# Designing a minibinder against a Geodermatophilaceae repeat protein

The target is a tetratricopeptide repeat group 5 domain-containing protein from Geodermatophilaceae, possibly just one domain of it.

Target sequence: MLACWRWDETRDPALESELRAGADLHPSTRVDLADLLRTAGRLDEARSALEAGALRSEEESWRPLGSLLAEEFDHPVAAAAAYRAGIDAGDLHCHHDLGVLLLDQGDVDGAIEQLLRGAEGGDQLAARVLRQVLDAES

The site lies on the target's C-terminal helices, from Asp109 to the loop residue Ser138. Nonpolar residues such as Ile112, Leu116, Leu130 and Leu134 sit among charged ones, including Glu120, Arg131 and Asp135.

The 67-residue starting minibinder: SRRERAAYIAAEFDELAEKHRGGSPLARLYLRLARIEWEASGNTNIEAALEFLRRLDRTLEEIDARR

This is the structural model for those sequences.
Amino acid sequence: MLACWRWDETRDPALESELRAGADLHPSTRVDLADLLRTAGRLDEARSALEAGALRSEEESWRPLGSLLAEEFDHPVAAAAAYRAGIDAGDLHCHHDLGVLLLDQGDVDGAIEQLLRGAEGGDQLAARVLRQVLDAES
Amino acid sequence: SRRERAAYIAAEFDELAEKHRGGSPLARLYLRLARIEWEASGNTNIEAALEFLRRLDRTLEEIDARR
């Protein structure tokens, strides 16, 4: 059984060595390693892991990297850049995350554009957030 | 058929969009979003769609009346 399944089920920090061994073989395992590191408060290590994935063109790394930069490093410019890179790599859920980041910055028009693109791509969470924004504007 | 009902509903959304083409940017965004949400539901019940469109039309008129 893959360590990523055990991480999802148990959240056991003892899985770190197994996740690290698999991180270069499976992008989802690298993301789980970064999640373990973030959960443990090892934020610089989590960032380094996700940046390594991004450097290897692993599209799965961009959205968690953006979240980490925005929420743990309070670096909205770098977070937006990560989300935009995720969009360019085909991760349409990054539209939602970028939209929420833009709302937090007060850029309502930019947020609406991103949330609409996420909704058009089938992201139901983006559609729900967009409706909340439009209701507040009406 | 299910495909025919969906086409009928799409045509009704097209008519509502035409009615409101001169509406505010907010009203037009509301309509675009409502259409996305309806299509994602997969619902092809004609009676439910027409009721949804009536409520949507009222909402769009209310948005534009507040300007």

The binder meets the site with its second helix, which carries every replacement unless noted. Each candidate is built on the running best and compared with it. All structures and outcomes here come from computation, not experiment.

## The middle of the binding helix

Can I order Leu33Arg without worrying about losing binding?

Prediction: No, binding likely drops sharply. The binder's Leu33 nestles against the target's Ala127, Leu130 and Arg131, whereas the arginine candidate has no reliable bound model. A positive charge probably suits neither the nonpolar patch nor the neighboring Arg131. The starting design remains the running best.

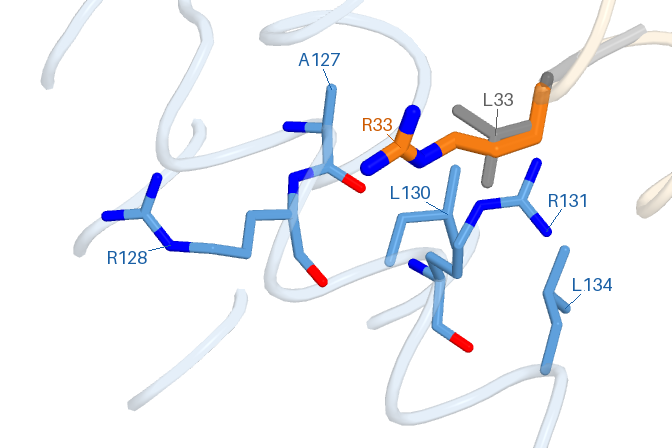
Leu33Arg overlaid on the earlier pose near target Ala127, Leu130 and Arg131, with the old side chain gray, the new one orange and target residues blue. Throughout, dashed lines are the polar contacts of just the one model drawn; the text goes by what most predictions agree on, which may be fewer bonds.

Suppose someone swapped in Tyr30Glu and Ala34Ser. Would that be an upgrade for binding?

Prediction: Yes, an upgrade. Tyr30 rests on the target's Leu134 and hydrogen-bonds to Asp135; Glu30 instead forms a salt bridge with Arg131, which either residue at binder position 34 only grazes. The binder's Leu29 gains contact with Leu116, while its Leu26 loses its packing at the target's C-terminus. The new charge pair may explain the gain, though the replacements are not separated. Both are carried forward.

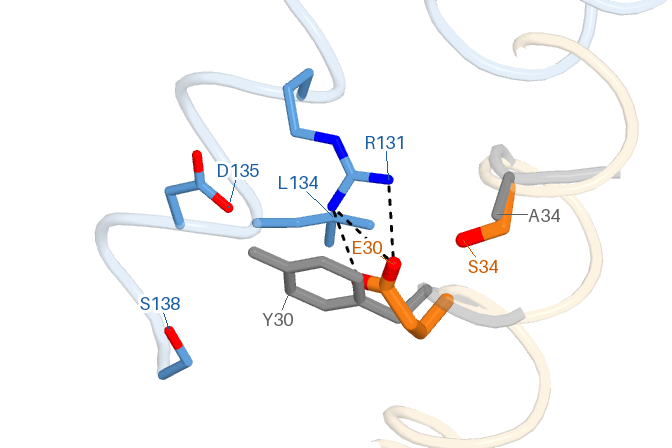
Tyr30Glu and Ala34Ser near target Arg131, Leu134 and Asp135.

## Position 32 and its neighbors

I'm planning to introduce Ala11Arg and Arg32Lys. What happens to binding?

Prediction: Binding increases. Position 11, on the binder's first helix, makes no lasting target contact before or after. Arg32 lies against the target's Leu116 and pairs with Glu120, while the shorter Lys32 only brushes them. The contacts do not explain the gain. Both replacements enter the running best.

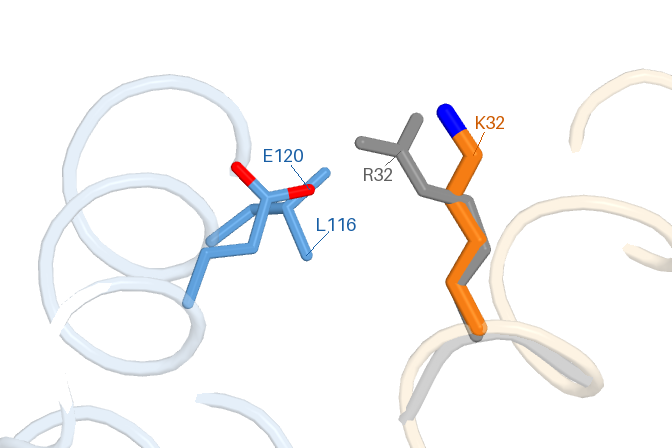
Arg32Lys beside target Leu116 and Glu120.

Are Lys32Pro and Ser34Asn tolerated without loss of affinity?

Prediction: No, much affinity is lost. Lys32 and Ser34 touch the target only lightly, yet this candidate cannot be placed with confidence. Proline lacks the backbone hydrogen a helix needs and may distort the binding helix, although Asn34 could contribute. Neither is kept.

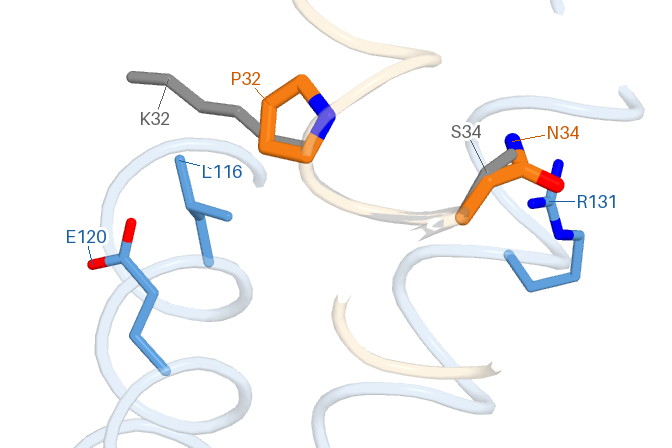
Lys32Pro and Ser34Asn overlaid on the earlier pose near target Leu116, Glu120 and Arg131.

## Around the target's Arg131

If Glu30Arg and Leu33Ile were adopted, would they be worth keeping for binding purposes?

Prediction: No, binding declines steeply. In the running best, Glu30 pairs with the target's Arg131, and Leu33 reaches Leu134 as well as its original partners. No dependable complex emerges with the replacements. Arg30 reverses a charge, and isoleucine, branching closer to the backbone, may fit leucine's space poorly.

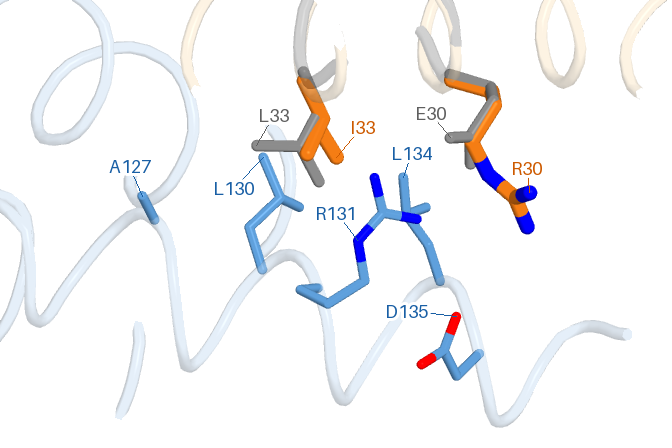
Glu30Arg and Leu33Ile overlaid on the earlier pose near target Leu130, Arg131 and Leu134.

Can I order Lys32Arg and Ser34Ala without worrying about losing binding?

Prediction: No, binding likely drops. Arg32 recovers its packing on the target's Leu116 and its salt bridge with Glu120, while Ala34, like serine, hardly meets Arg131. The contacts leave the loss unexplained, a reminder that an added salt bridge does not guarantee a better design. Lys32 and Ser34 stay.

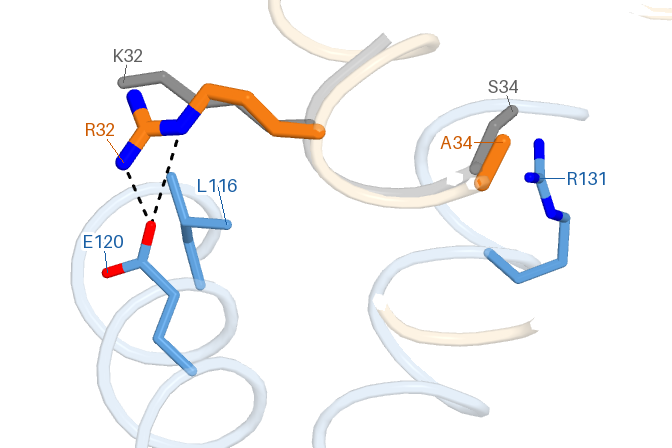
Lys32Arg and Ser34Ala near target Leu116, Glu120 and Arg131.

Suppose someone swapped in Glu30Arg alone. Would that be an upgrade for binding?

Prediction: No, a downgrade. Arg30 trades the salt bridge with the target's Arg131 for one with Asp135, adding hydrogen bonds to Ser138 and the Leu134 backbone. The binder's Lys32 and Ser34 also gain contacts. However, Arg30 puts a like charge beside Arg131, and the binder's Leu33 loses touch with Leu134; these costs apparently dominate. The milder loss here suggests that Ile33 added harm in the earlier pair. Glu30 stays.

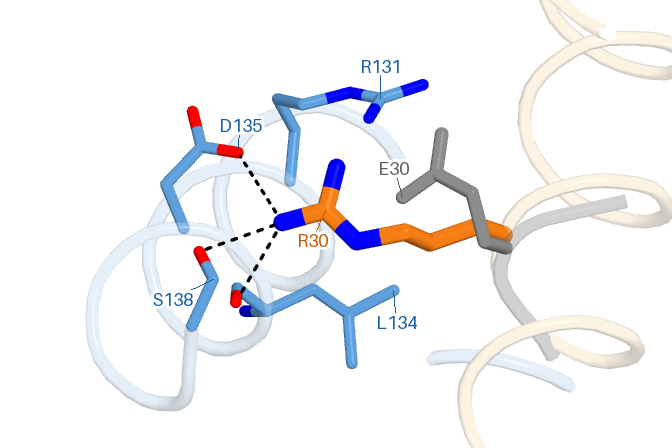
Glu30Arg among target Arg131, Leu134, Asp135 and Ser138.

I'm planning to introduce Lys32Arg and Glu37Met. What happens to binding?

Prediction: Binding decreases greatly. Lys32 only skims the target, but Glu37 supplies a second salt bridge to Arg131, which neutral methionine cannot form. The bound arrangement becomes uncertain. Since an earlier Arg32 candidate holds its pose, losing Glu37 is the likelier cause. The pair is dropped.

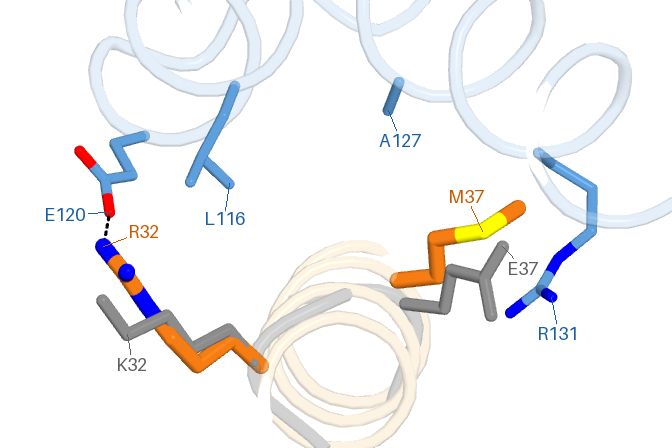
Lys32Arg and Glu37Met near target Leu116, Glu120 and Arg131.

## The nonpolar face and its edges

Is Leu26Met tolerated without loss of affinity?

Prediction: Yes, with affinity essentially unchanged. Leu26 makes only glancing contact with the target's Leu134, and the longer, flexible methionine settles against it. Extra packing at this edge seems to count for little, so the running best keeps Leu26.

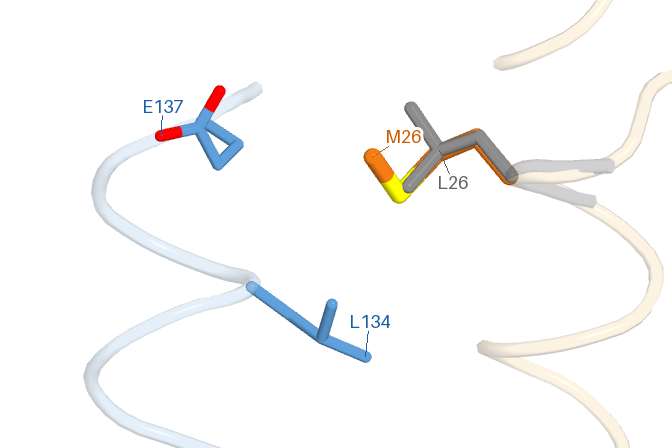
Leu26Met near target Leu134 and Glu137.

If Leu29Met and Glu37Asp were adopted, would they be worth keeping for binding purposes?

Prediction: No, binding falls a long way. Leu29 covers the target's Ile112, Leu116 and Leu134, and Glu37 pairs with Arg131; the candidate yields no trustworthy pose. Aspartate keeps the charge but may be too short, and methionine may pack less snugly. Either could be responsible.

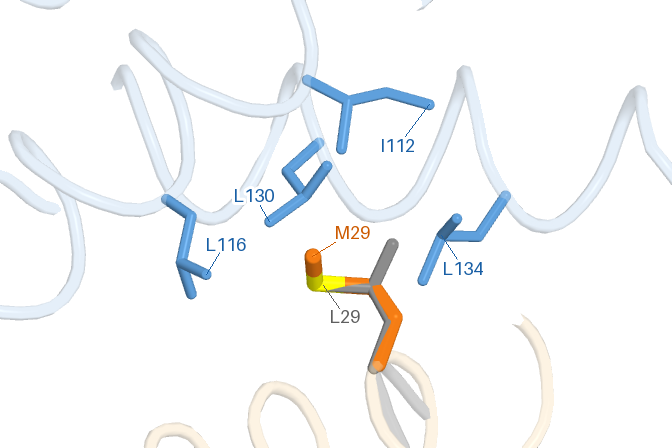
Leu29Met overlaid on the earlier pose near target Ile112, Leu116 and Leu134.

Can I order Leu33Arg and Ile36Ala without worrying about losing binding?

Prediction: No, expect a large drop. Leu33 occupies the center of the site, and Ile36 leans on the target's Ala119 and Glu120. Once they are replaced, no convincing complex forms in the model. Arg33 alone has this effect on the starting design, so little can be learned about Ala36. Neither is kept.

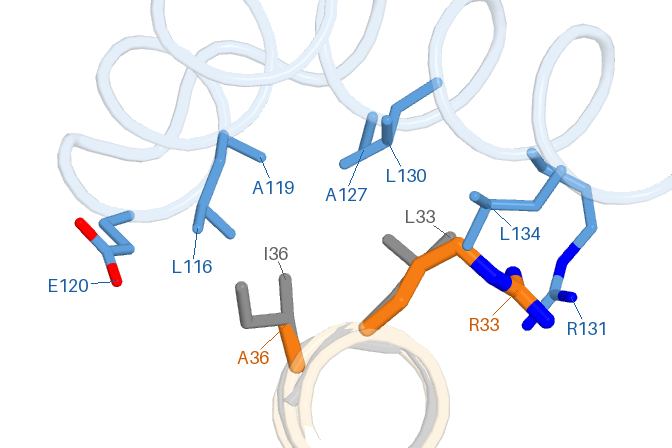
Leu33Arg and Ile36Ala overlaid on the earlier pose near target Ala119, Glu120, Leu130 and Arg131.

Suppose someone swapped in Glu37Thr and Leu50Glu. Would that be an upgrade for binding?

Prediction: No, a major downgrade. Short, neutral Thr37 loses the salt bridge with the target's Arg131 and finds no steady partner, and the binder's Leu29 slips off Leu116. Position 50, on the third helix, has no stable target contact either way, though a charge there might disturb the binder's fold. The result again points toward Glu37 without isolating it, and the running best stands.

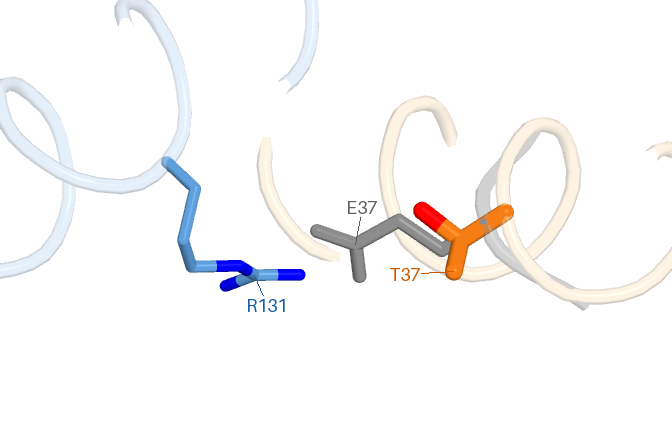
Glu37Thr beside target Arg131.

I'm planning to introduce Leu26Glu and Leu33Met. What happens to binding?

Prediction: Binding decreases sharply. Leu26 is marginal and Leu33 central, and their replacement leaves the binder's placement in doubt. Methionine may not reproduce leucine's fit, or Glu26 may be repelled by the target's acidic C-terminal end. Both leucines stay.

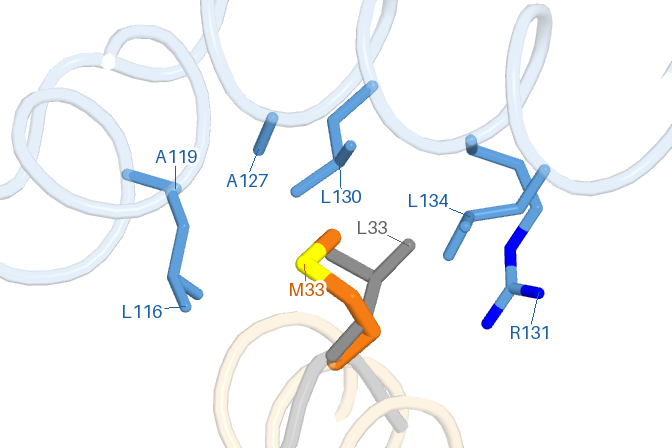
Leu33Met among target Ala127, Leu130, Arg131 and Leu134.

Is Leu29Trp tolerated without loss of affinity?

Prediction: Yes, and affinity even improves greatly. Tryptophan keeps leucine's contacts with the target's Ile112 and Leu134, gives up Leu116 and reaches Asp109. Its broad ring probably covers this surface more fully. The binder's Leu26 regains Glu137 and Ser138, while its Glu30 now sits near the like-charged Asp135. This single replacement earns the credit and joins the running best.

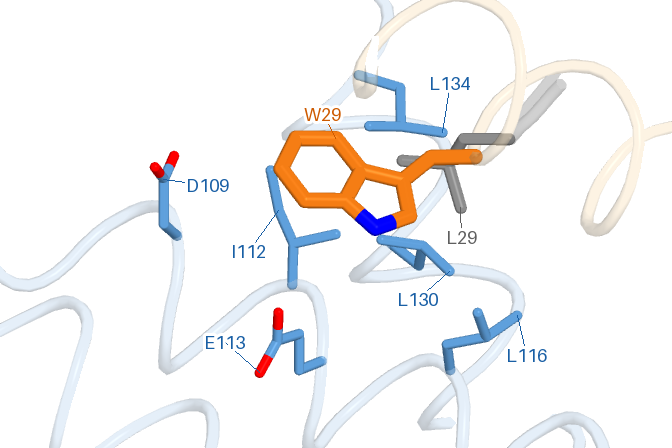
Leu29Trp near target Asp109, Ile112, Leu116 and Leu134.

If Trp29Leu and Glu30Tyr were adopted, would they be worth keeping for binding purposes?

Prediction: No, binding declines dramatically. Leu29 retains only the target's Leu134, losing Asp109 and Ile112. Tyr30 recovers its original contacts with Leu134 and Asp135 but forfeits the Arg131 salt bridge. The binder's Ser34 gains a hydrogen bond to Arg131, and its Leu33 loses Leu134. Removing tryptophan plausibly explains much of the loss. Trp29 and Glu30 stay.

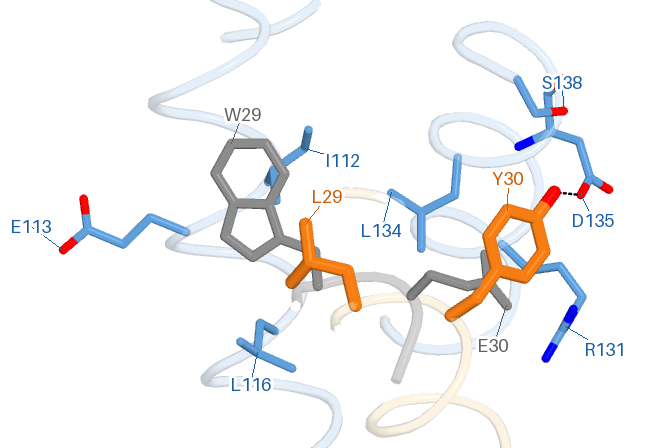
Trp29Leu and Glu30Tyr near target Ile112, Arg131, Leu134 and Asp135.

Can I order Lys32Arg and Ile36Thr without worrying about losing binding?

Prediction: No, binding likely drops severely. Lys32 now rests on the target's Leu116, and Ile36 on Ala119 and Glu120; the candidate has no well-defined bound position. Smaller, polar threonine may weaken that packing, though Arg32 could share the blame. Neither is kept.

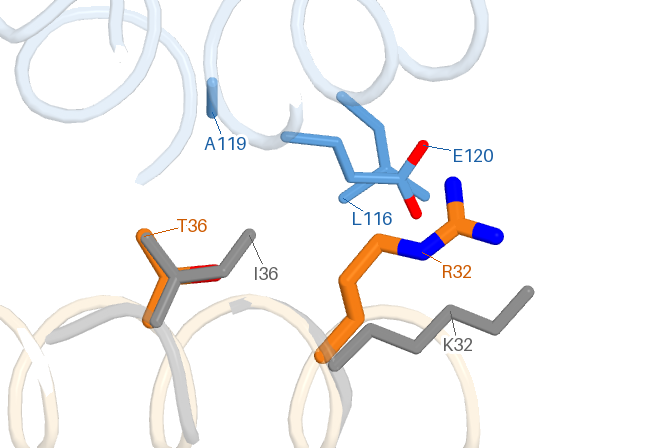
Lys32Arg and Ile36Thr overlaid on the earlier pose near target Leu116, Ala119 and Glu120.

## What this target wants

The best design overall carries Ala11Arg, Leu29Trp, Tyr30Glu, Arg32Lys and Ala34Ser. It is predicted to bind far better than the start, with a confidently modelled interface.

Final sequence: SRRERAAYIAREFDELAEKHRGGSPLARWELKLSRIEWEASGNTNIEAALEFLRRLDRTLEEIDARR

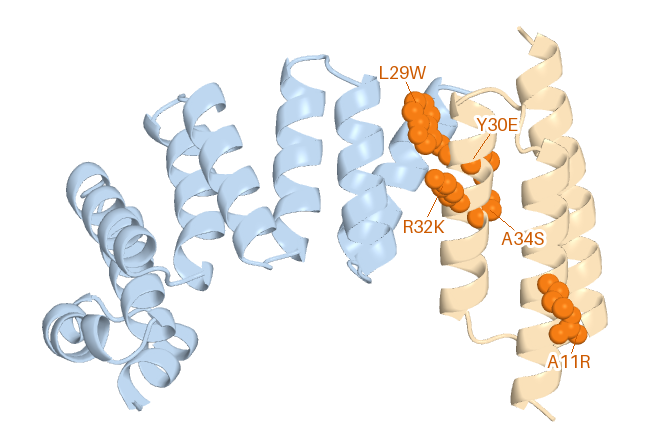
The final complex, with the target pale blue, the binder pale orange and side chains that differ from the start as orange spheres.

The predictions favor a nonpolar strip on the binder's second helix: a broad tryptophan at 29 over the target's Ile112 and Leu134, leucine at 33 against Ala127, Leu130, Arg131 and Leu134, and, less certainly, isoleucine at 36 beside Ala119. They also favor glutamates at binder positions 30 and 37, both pairing with the target's Arg131. Lys32 and Ser34 are supported only in combination with other changes, and position 26 accepts leucine or methionine.

The clearest predicted liabilities are arginine at binder positions 30 and 33. Paired replacements also caution against isoleucine or methionine at 33, shorter or neutral side chains at 37, smaller ones at 36, and proline within the binding helix.